The surface that this nanobody covers on ClpS, the ATP-dependent Clp protease adapter protein from Actinomycetes, centres on the end of a helix and the short loop that follows it. A neighbouring strand and another helix extend the patch, which mixes aromatic rings, exposed backbone and charges of both signs.

The target's sequence: MSVAIAEPIARTDRLDDQDSTWTTVVWDDPVNLMDYVTMVFMRYFGYPRERATQLMIQVHNQGRATVAEGSKEEMEVAVHAMHGYGLQASVEKGGQE

The starting nanobody: QLQLVESGGGLVQAGGSLRLSCTASGFTIIMGWFRQGPGKEREFVASIIWYDGSTYYADSVKGRFTISRDNAKNTLYLQMNSLKSEDTAVYYCAAALEGGFGEGPEEEDYDYWGKGTRVTVSS

Computed backbone of the complex, before any changes:
């Protein structure tokens, strides 16, 4: 769970932009090898090989994958890092659950 | 430099519960718990990854222990339920600022370690 905001409230699920999450999305590209992309996900995000491989396959097969979530600022840092590794990435508003 | 301070250890009867805490002085991407029982090698207990909240557990603790993390407080928790005498150990908080190349949470992937907190489970 990300940084805890208010406890669950009986009203709607989400309140204000403080309940919004942001994501880092990595896009497929024809230049980078699949093993390299997997290694980047393991190294930067800390994922074990199985999880990093799942994400890499999603990028390859579906053209994109959501690889991280958090605050807008945190996801912008992650996108900058992905660019430094030579990957195509962007920040998107939205979250899982 | 990143510092990890554990707390919450103590003496508890078998079947009881205990919650360990570990406060980190800065950002980490992987945090986990290891333990070392009397006469045993240090072993992995549980880990959590900041970027997606995914968790990993040793088979010996699955279903009984829950790892969680409060990102606002930079605090890692280990909720230990249904404790057994074999859970007696010094529990260490560990953290990494970058990932490794292994198949899962390996001790060598963690660069920072706390001093440990002792848990004793009596019969």
């Amino acid at each position: 769970m990300s940084v805890a905001i208010a406890e669950p409230i009986a009203r709607t699920d989400r309140l204000d932009d403080q309940d919004s999450t942001w994501t880092t999305v990595v896009w497929d590209d024809p230049v980078n090898l699949m093993d390299y992309v997997t290694m980047v996900f393991m190294r930067y995000f800390g994922y074990p090989r199985e999880r990093a491989t799942q994400l890499m396959i999603q990028v390859h097969n579906q053209g994109r994958a959501t690889v991280a979530e958090g605050s807008k600022e945190e996801m912008e840092v992650a996108v900058h890092a992905m660019h430094g590794y030579g990957l195509q990435a962007s920040v998107e508003k939205g979250g899982q659950e | 430099q990143l510092q990890l301070v554990e707390s919450g250890g103590g003496l508890v009867q078998a079947g009881g519960s205990l919650r360990l805490s570990c406060t980190a002085s800065g950002f980490t991407i992987i945090m986990g718990w290891f333990r070392q029982g009397p006469g045993k090698e240090r072993e992995f207990v549980a880990s959590i990854i900041w970027y997606d909240g995914s968790t990993y557990y040793a088979d010996s603790v699955k279903g009984r222990f829950t790892i969680s993390r409060d990102n606002a407080k930079n605090t890692l928790y280990l909720q230990m339920n249904s404790l057994k005498s074999e859970d007696t150990a010094v529990y260490y908080c560990a953290a990494a600022l970058e990932g490794g190349f292994g198949e899962g949470p390996e001790e060598e992937d963690y660069d920072y370690w706390g001093k440990g907190t002792r848990v004793t489970v009596s019969s």

Residues are numbered sequentially along each chain, without an antibody numbering scheme. All structures and outcomes here are computed predictions, plausible but unconfirmed by measurement.

Round 1 tries Gly102Asp in the binder's CDR3 loop, where the glycine just grazes the target's Met42 and Arg49. The variant is predicted to bind far worse than the starting design. It has no reliable placement on ClpS, so its contacts are unknown, but the loop may depend on glycine's flexibility here.

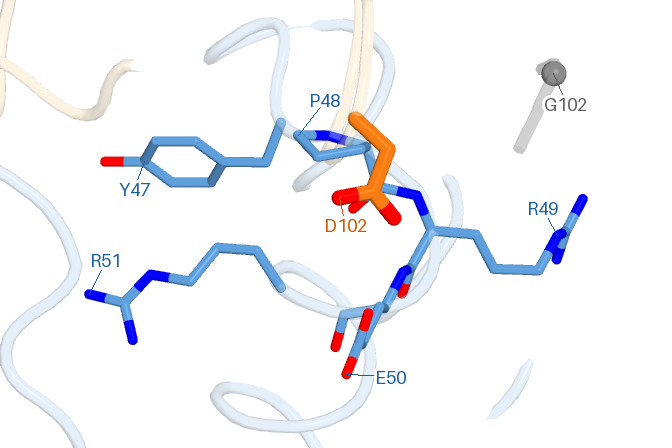
Gly102Asp is overlaid on the earlier pose near target Pro48 and Arg49, with the old side chain in gray, the new in orange and target residues in blue. Throughout, dashed lines are the polar contacts of just the one model drawn; the text goes by what most predictions agree on, which may be fewer bonds.

Round 2 makes Trp50Glu in CDR2, replacing a ring that rests against the target's Glu74. What this produces is weaker predicted binding, and the tryptophan stays. The pose is uncertain, though repulsion between two neighbouring glutamates is a reasonable suspect.

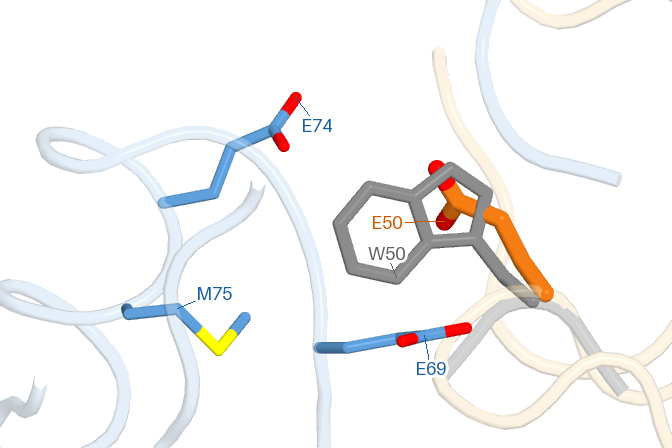
Trp50Glu is laid onto the earlier pose beside target Glu69, Glu74 and Met75.

Round 3 pairs Ile29Tyr with Glu103Pro. Ile29, in CDR1, brushes the target's Tyr44, Phe45 and Gly46, while Glu103 lies against target Arg49 in a salt bridge. Set against the best design so far, still the starting one, the variant is a far weaker binder in the model, with no dependable pose. Proline removes the charge and restricts the backbone, but either edit could be responsible.

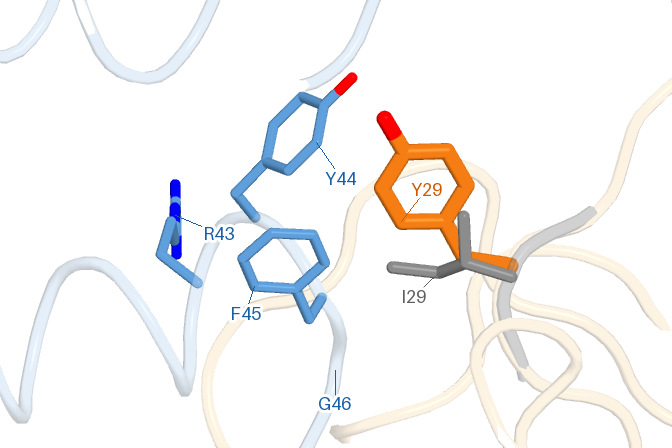
Ile29Tyr is superimposed on the earlier pose near target Tyr44, Phe45 and Gly46.

Round 4 brings Gly100Glu to a CDR3 position in faint contact with the target's Met42. For this edit, computed binding is much lower, so it is dropped. No clear complex emerges; perhaps a carboxylate here gives up water without finding a partner.

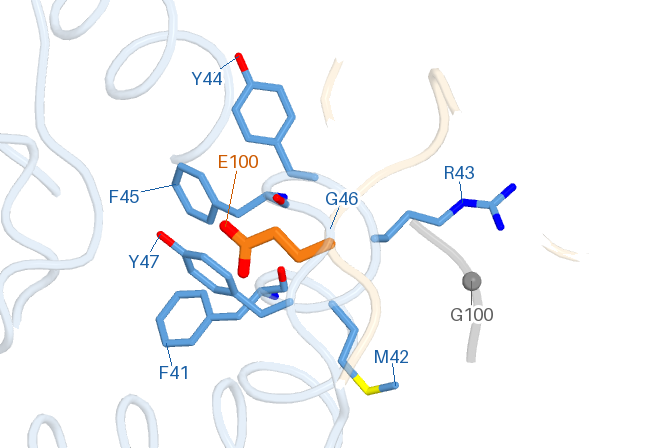
Gly100Glu appears on the earlier pose with target Met42, Gly46 and Tyr47.

Round 5 tests Asp52Leu in CDR2. The aspartate leans on the target's Tyr47 and forms a salt bridge with its Arg51. If tested, the variant is expected to come out behind the best design so far. Its placement is unresolved, but leucine has a similar branched shape without the charge, which points to the missing salt bridge.

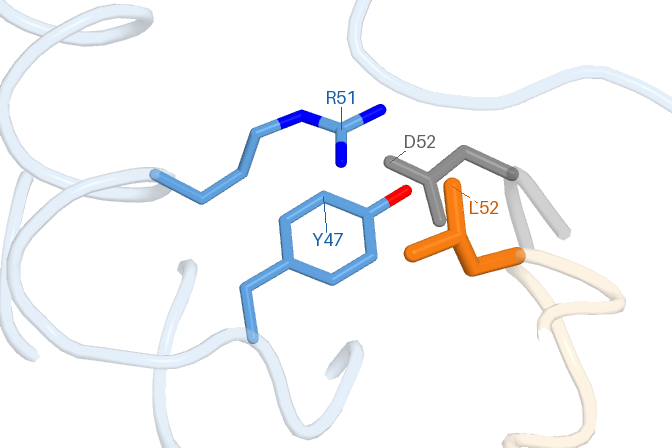
Asp52Leu is shown with target Tyr47 and Arg51.

Round 6 introduces Gly99Glu, where the binder's main chain hydrogen-bonds to the target's Arg43, including a backbone-to-backbone link. This form is predicted to grip much less tightly, and the glycine stays. There is no trustworthy pose to inspect, but two backbones this close may leave little room for a side chain.

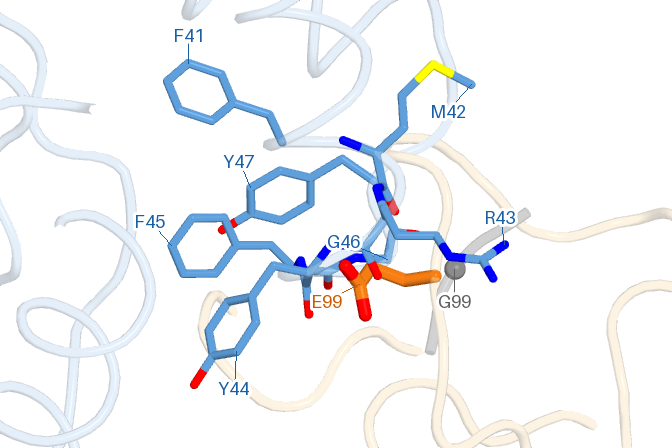
Gly99Glu is overlaid on the earlier pose near target Met42, Arg43 and Tyr44.

Round 7 tries Gly100Ile at the glycine that skims target Met42. The variant is predicted to bind worse than the best design so far, and its position on ClpS is uncertain. Isoleucine branches right beside the backbone, which may suit this turn poorly.

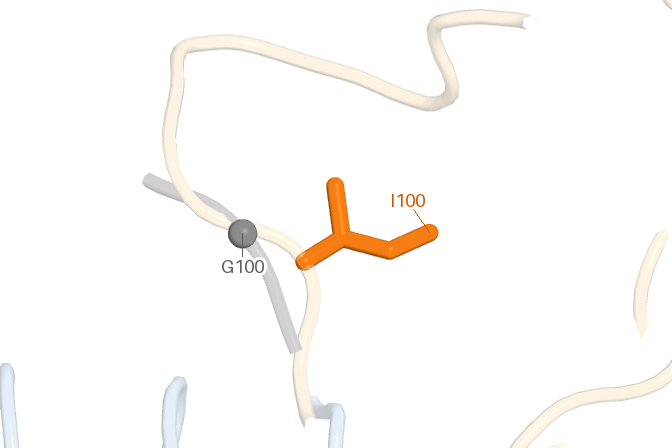
Gly100Ile is seen close up, with no target residue near enough to draw.

Round 8 combines Tyr56Arg and Gly102Ser. Tyr56, at the edge of CDR2, lies on the target's Pro48, and Gly102 lightly meets its Met42 and Arg49. The pair produces far weaker modelled binding and is discarded. With no settled pose, the cause could be the lost ring, a less flexible CDR3, or both.

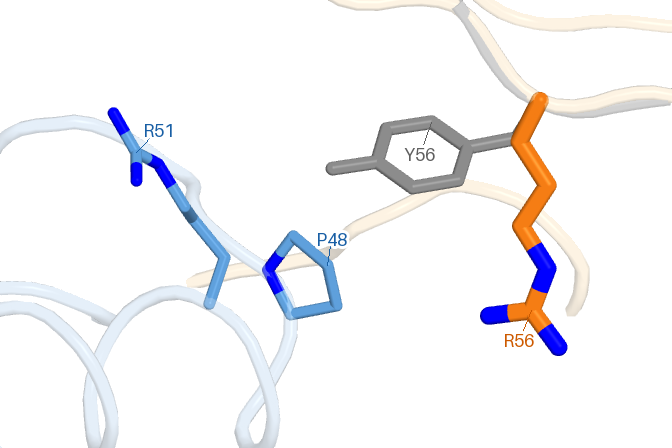
Tyr56Arg is laid onto the earlier pose beside target Pro48 and Arg51.

Round 9 makes Tyr56Met alone, again replacing the ring on target Pro48. Compared with the best design so far, this is a much weaker predicted binder and cannot be placed reliably. Aromatic faces stack well on proline, and a flexible methionine is probably a poor substitute despite being hydrophobic.

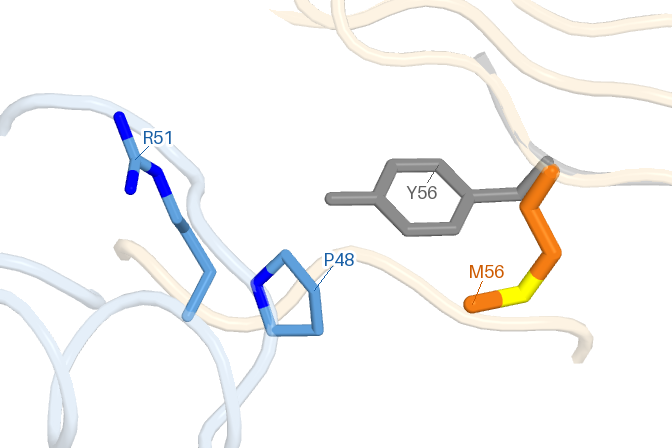
Tyr56Met appears on the earlier pose with target Pro48 and Arg51.

Round 10 tests Gly99Leu at the backbone link to target Arg43. Predicted binding is far lower, with no convincing pose, and the edit is left behind. A charged and a greasy side chain have now fared alike, suggesting that this position needs glycine's small size or unusual backbone angles.

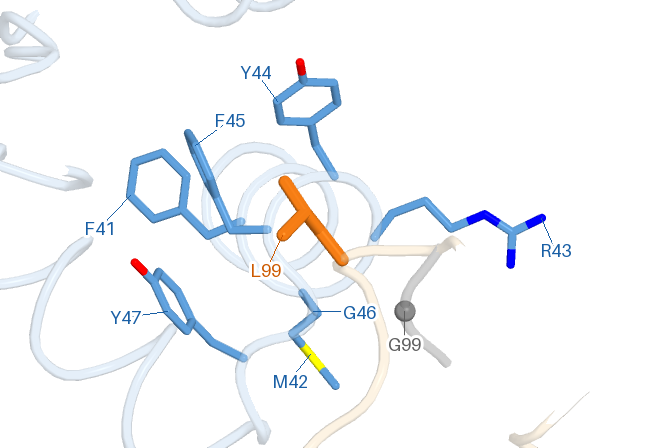
Gly99Leu is superimposed on the earlier pose near target Met42, Arg43 and Tyr44.

Round 11 joins Tyr51Gly to Tyr56Phe. The binder's Tyr51 nestles among the target's Tyr44, Phe45, Tyr47 and Ala68, hydrogen-bonds to that Tyr44 and pairs backbones with target Glu69. Tyr56 covers target Pro48. In a test, the variant would be expected to finish far behind the best design so far. Its pose is undetermined, and although losing a whole ring seems more disruptive than losing a hydroxyl, this round cannot separate the two.

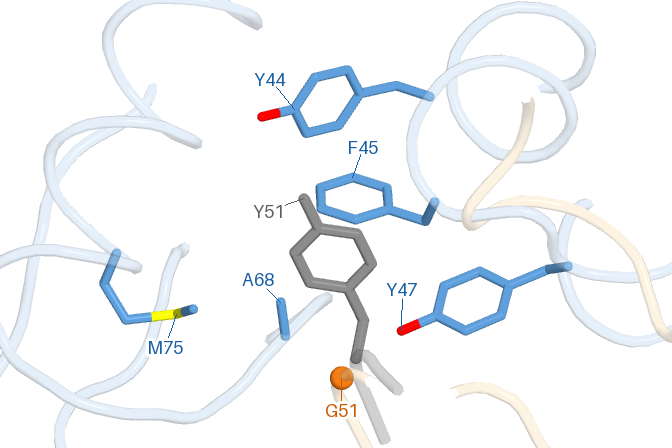
Tyr51Gly is overlaid on the earlier pose among target Tyr44, Phe45, Tyr47 and Ala68.

Round 12 makes the single edit Tyr51Val in that same aromatic hollow of the target. The valine form grips far less tightly in the prediction, so the starting design still stands. No firm pose results, but valine is probably too short to fill the space the ring occupies.

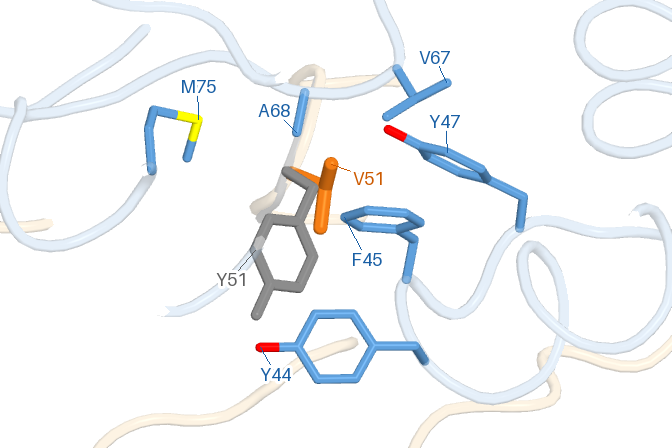
Tyr51Val is laid onto the earlier pose among target Tyr44, Phe45, Tyr47 and Ala68.

Round 13 tries Gly100Tyr, where the glycine offers only its glancing contact with target Met42. The variant is predicted to bind better and becomes the best design so far. Tyr100 settles against the target's Met42 and Gly46, makes a backbone-to-backbone hydrogen bond with Met42, and bonds to the backbone of target Tyr47. The binder shifts, and its Tyr51 loses the hydrogen bond to target Tyr44. A flat ring with a polar tip can both cover exposed backbone and donate a hydrogen bond, which may explain why it suits this spot when glutamate and isoleucine do not.

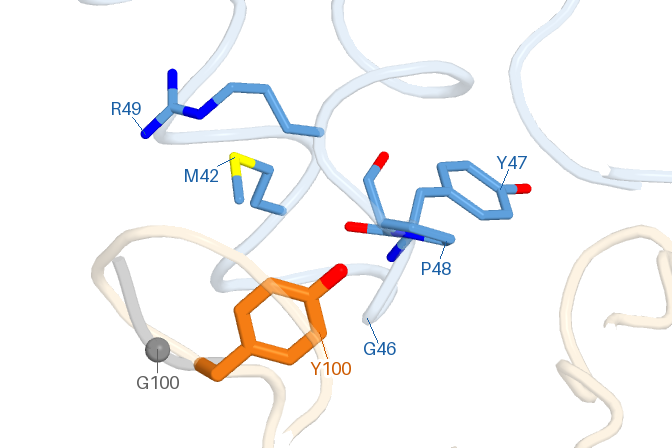
Gly100Tyr is shown with target Met42, Gly46, Tyr47 and Pro48.

Round 14 adds Trp50Arg and Phe101Tyr. In the current pose, Trp50 rests on the target's Glu74 and Met75, and Phe101 on its Met39. Together the edits produce tighter predicted binding, and both are carried forward. Arg50 forms a salt bridge with target Glu74, while Tyr101 lies against target Arg43 and hydrogen-bonds to it. Elsewhere, the binder's Tyr51 trades target Tyr44 for Glu74, and Tyr100 loses its packing against target Met42. The new charge pair is an appealing explanation, but neither edit can take the credit alone.

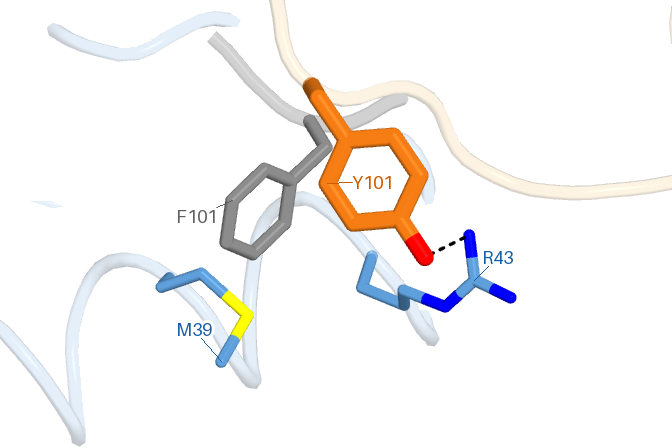
Phe101Tyr is shown with target Met39 and Arg43.

Round 15 tests Glu103Gln, neutralising the side chain that forms a salt bridge with target Arg49. Set against the best design so far, the variant is a weaker binder in the model and is not kept. The pose moves, and Gln103 only brushes the target's Pro48 and Arg49. Since glutamine is nearly the same size as glutamate, charge is probably what matters.

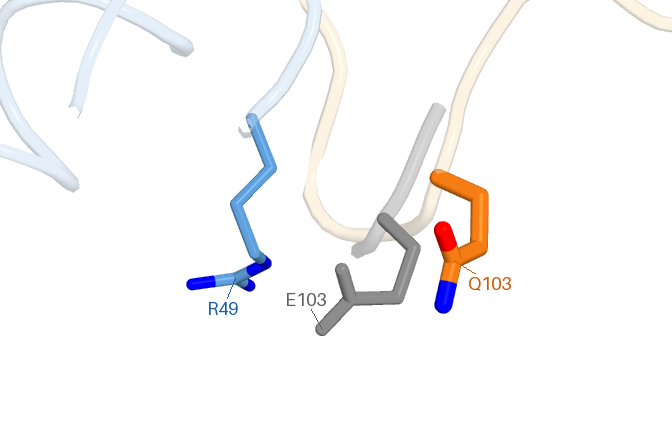
Glu103Gln is shown beside target Arg49.

Round 16 makes Arg50Thr, replacing the salt-bridge partner of target Glu74. For this edit, computed binding is much lower, and arginine stays. The variant has no well-defined pose, but a short, neutral threonine presumably can neither reach the glutamate nor balance its charge.

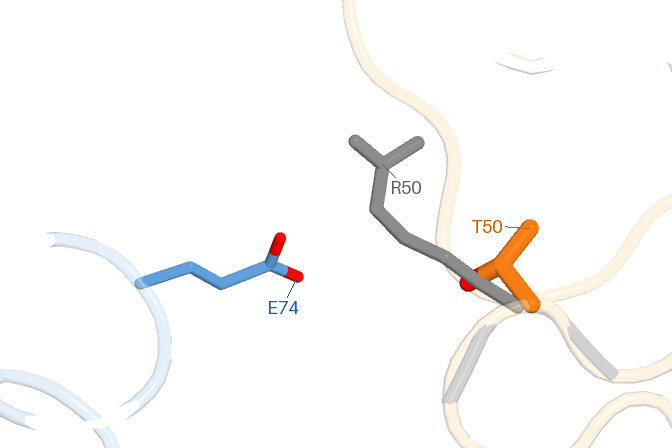
Arg50Thr appears on the earlier pose beside target Glu74.

Round 17 tries Tyr51Met. The tyrosine now touches the target's Phe45, Tyr47, Ala68, Glu74 and Met75, and retains its backbone bond to target Glu69. If tested, the variant is expected to fall far behind the best design so far. It cannot be placed with confidence, but alongside the valine result it suggests that the hollow calls for a broad, rigid ring.

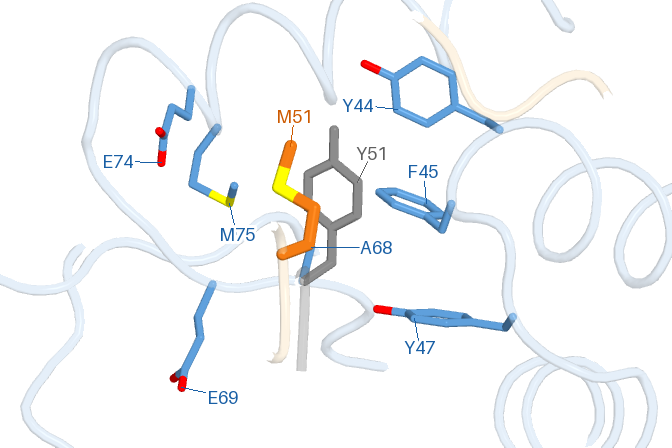
Tyr51Met is shown among target Phe45, Tyr47, Ala68, Glu74 and Met75.

Round 18 introduces Thr55Ala at a CDR2 position with no consistent contact to ClpS. The alanine form is predicted to grip more tightly and becomes the best design so far. The pose shifts, yet Ala55 merely grazes the target's Glu7. That contact does not explain the gain, which may be an indirect effect on how the loop sits.

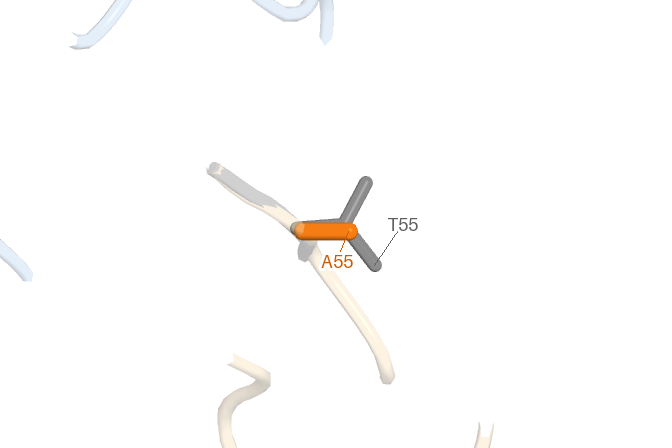
Thr55Ala is shown with the old binder laid onto the new pose and no target residue near enough to draw.

Round 19 tests Arg50Tyr, where the arginine both presses against target Glu74 and pairs with its charge. The variant is predicted to bind worse, so arginine is retained. Tyr50 still lies against Glu74 and hydrogen-bonds to it, but the binder's Tyr51 loses its packing with that glutamate, as does Tyr100 with target Pro48. A neutral hydrogen bond seems to be only a partial replacement for the salt bridge.

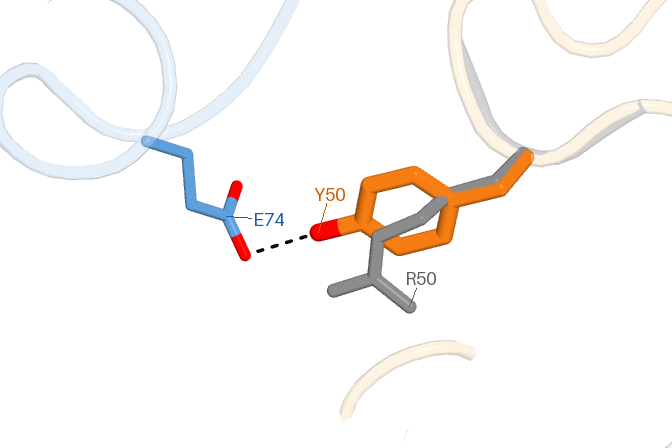
Arg50Tyr is shown beside target Glu74.

The best design overall is the one from round 18. It carries Trp50Arg, Thr55Ala, Gly100Tyr and Phe101Tyr, has a confidently modelled interface, and is predicted to bind far better than the start.

Its sequence: QLQLVESGGGLVQAGGSLRLSCTASGFTIIMGWFRQGPGKEREFVASIIRYDGSAYYADSVKGRFTISRDNAKNTLYLQMNSLKSEDTAVYYCAAALEGYYGEGPEEEDYDYWGKGTRVTVSS

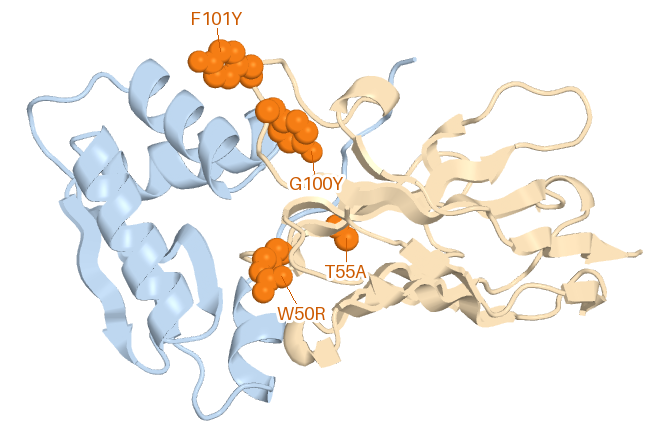
The whole final complex has the target in pale blue and the binder in pale orange, with side chains that differ from the start as orange spheres.

What the predictions favor against ClpS is a set of aromatic contacts flanked by matched charges. The binder's Tyr51 sits against target Phe45, Ala68, Glu74 and Met75, with a backbone bond to Glu69. Tyr100 covers the target loop from Gly46 to Pro48, and Tyr56 meets target Pro48 and Ile5. Around these rings, the binder's Arg50 pairs with target Glu74, its Asp52 with target Arg51, and its Glu103 with target Arg49. The binder's hydrophobic Ile30, Phe44 and Ile49 also touch the target, though no edit tests them.

The predictions also favor glycine at binder position 99, where the backbone bonds to target Arg43, and probably at 102. Alanine is preferred to threonine at 55 for unclear reasons, while Tyr101 has no separately established benefit. The changes to avoid are swapping the rings at 51 and 56 for non-aromatic side chains, putting glutamate or isoleucine at 100, facing target Glu74 with an acid, and neutralising any of the salt bridges.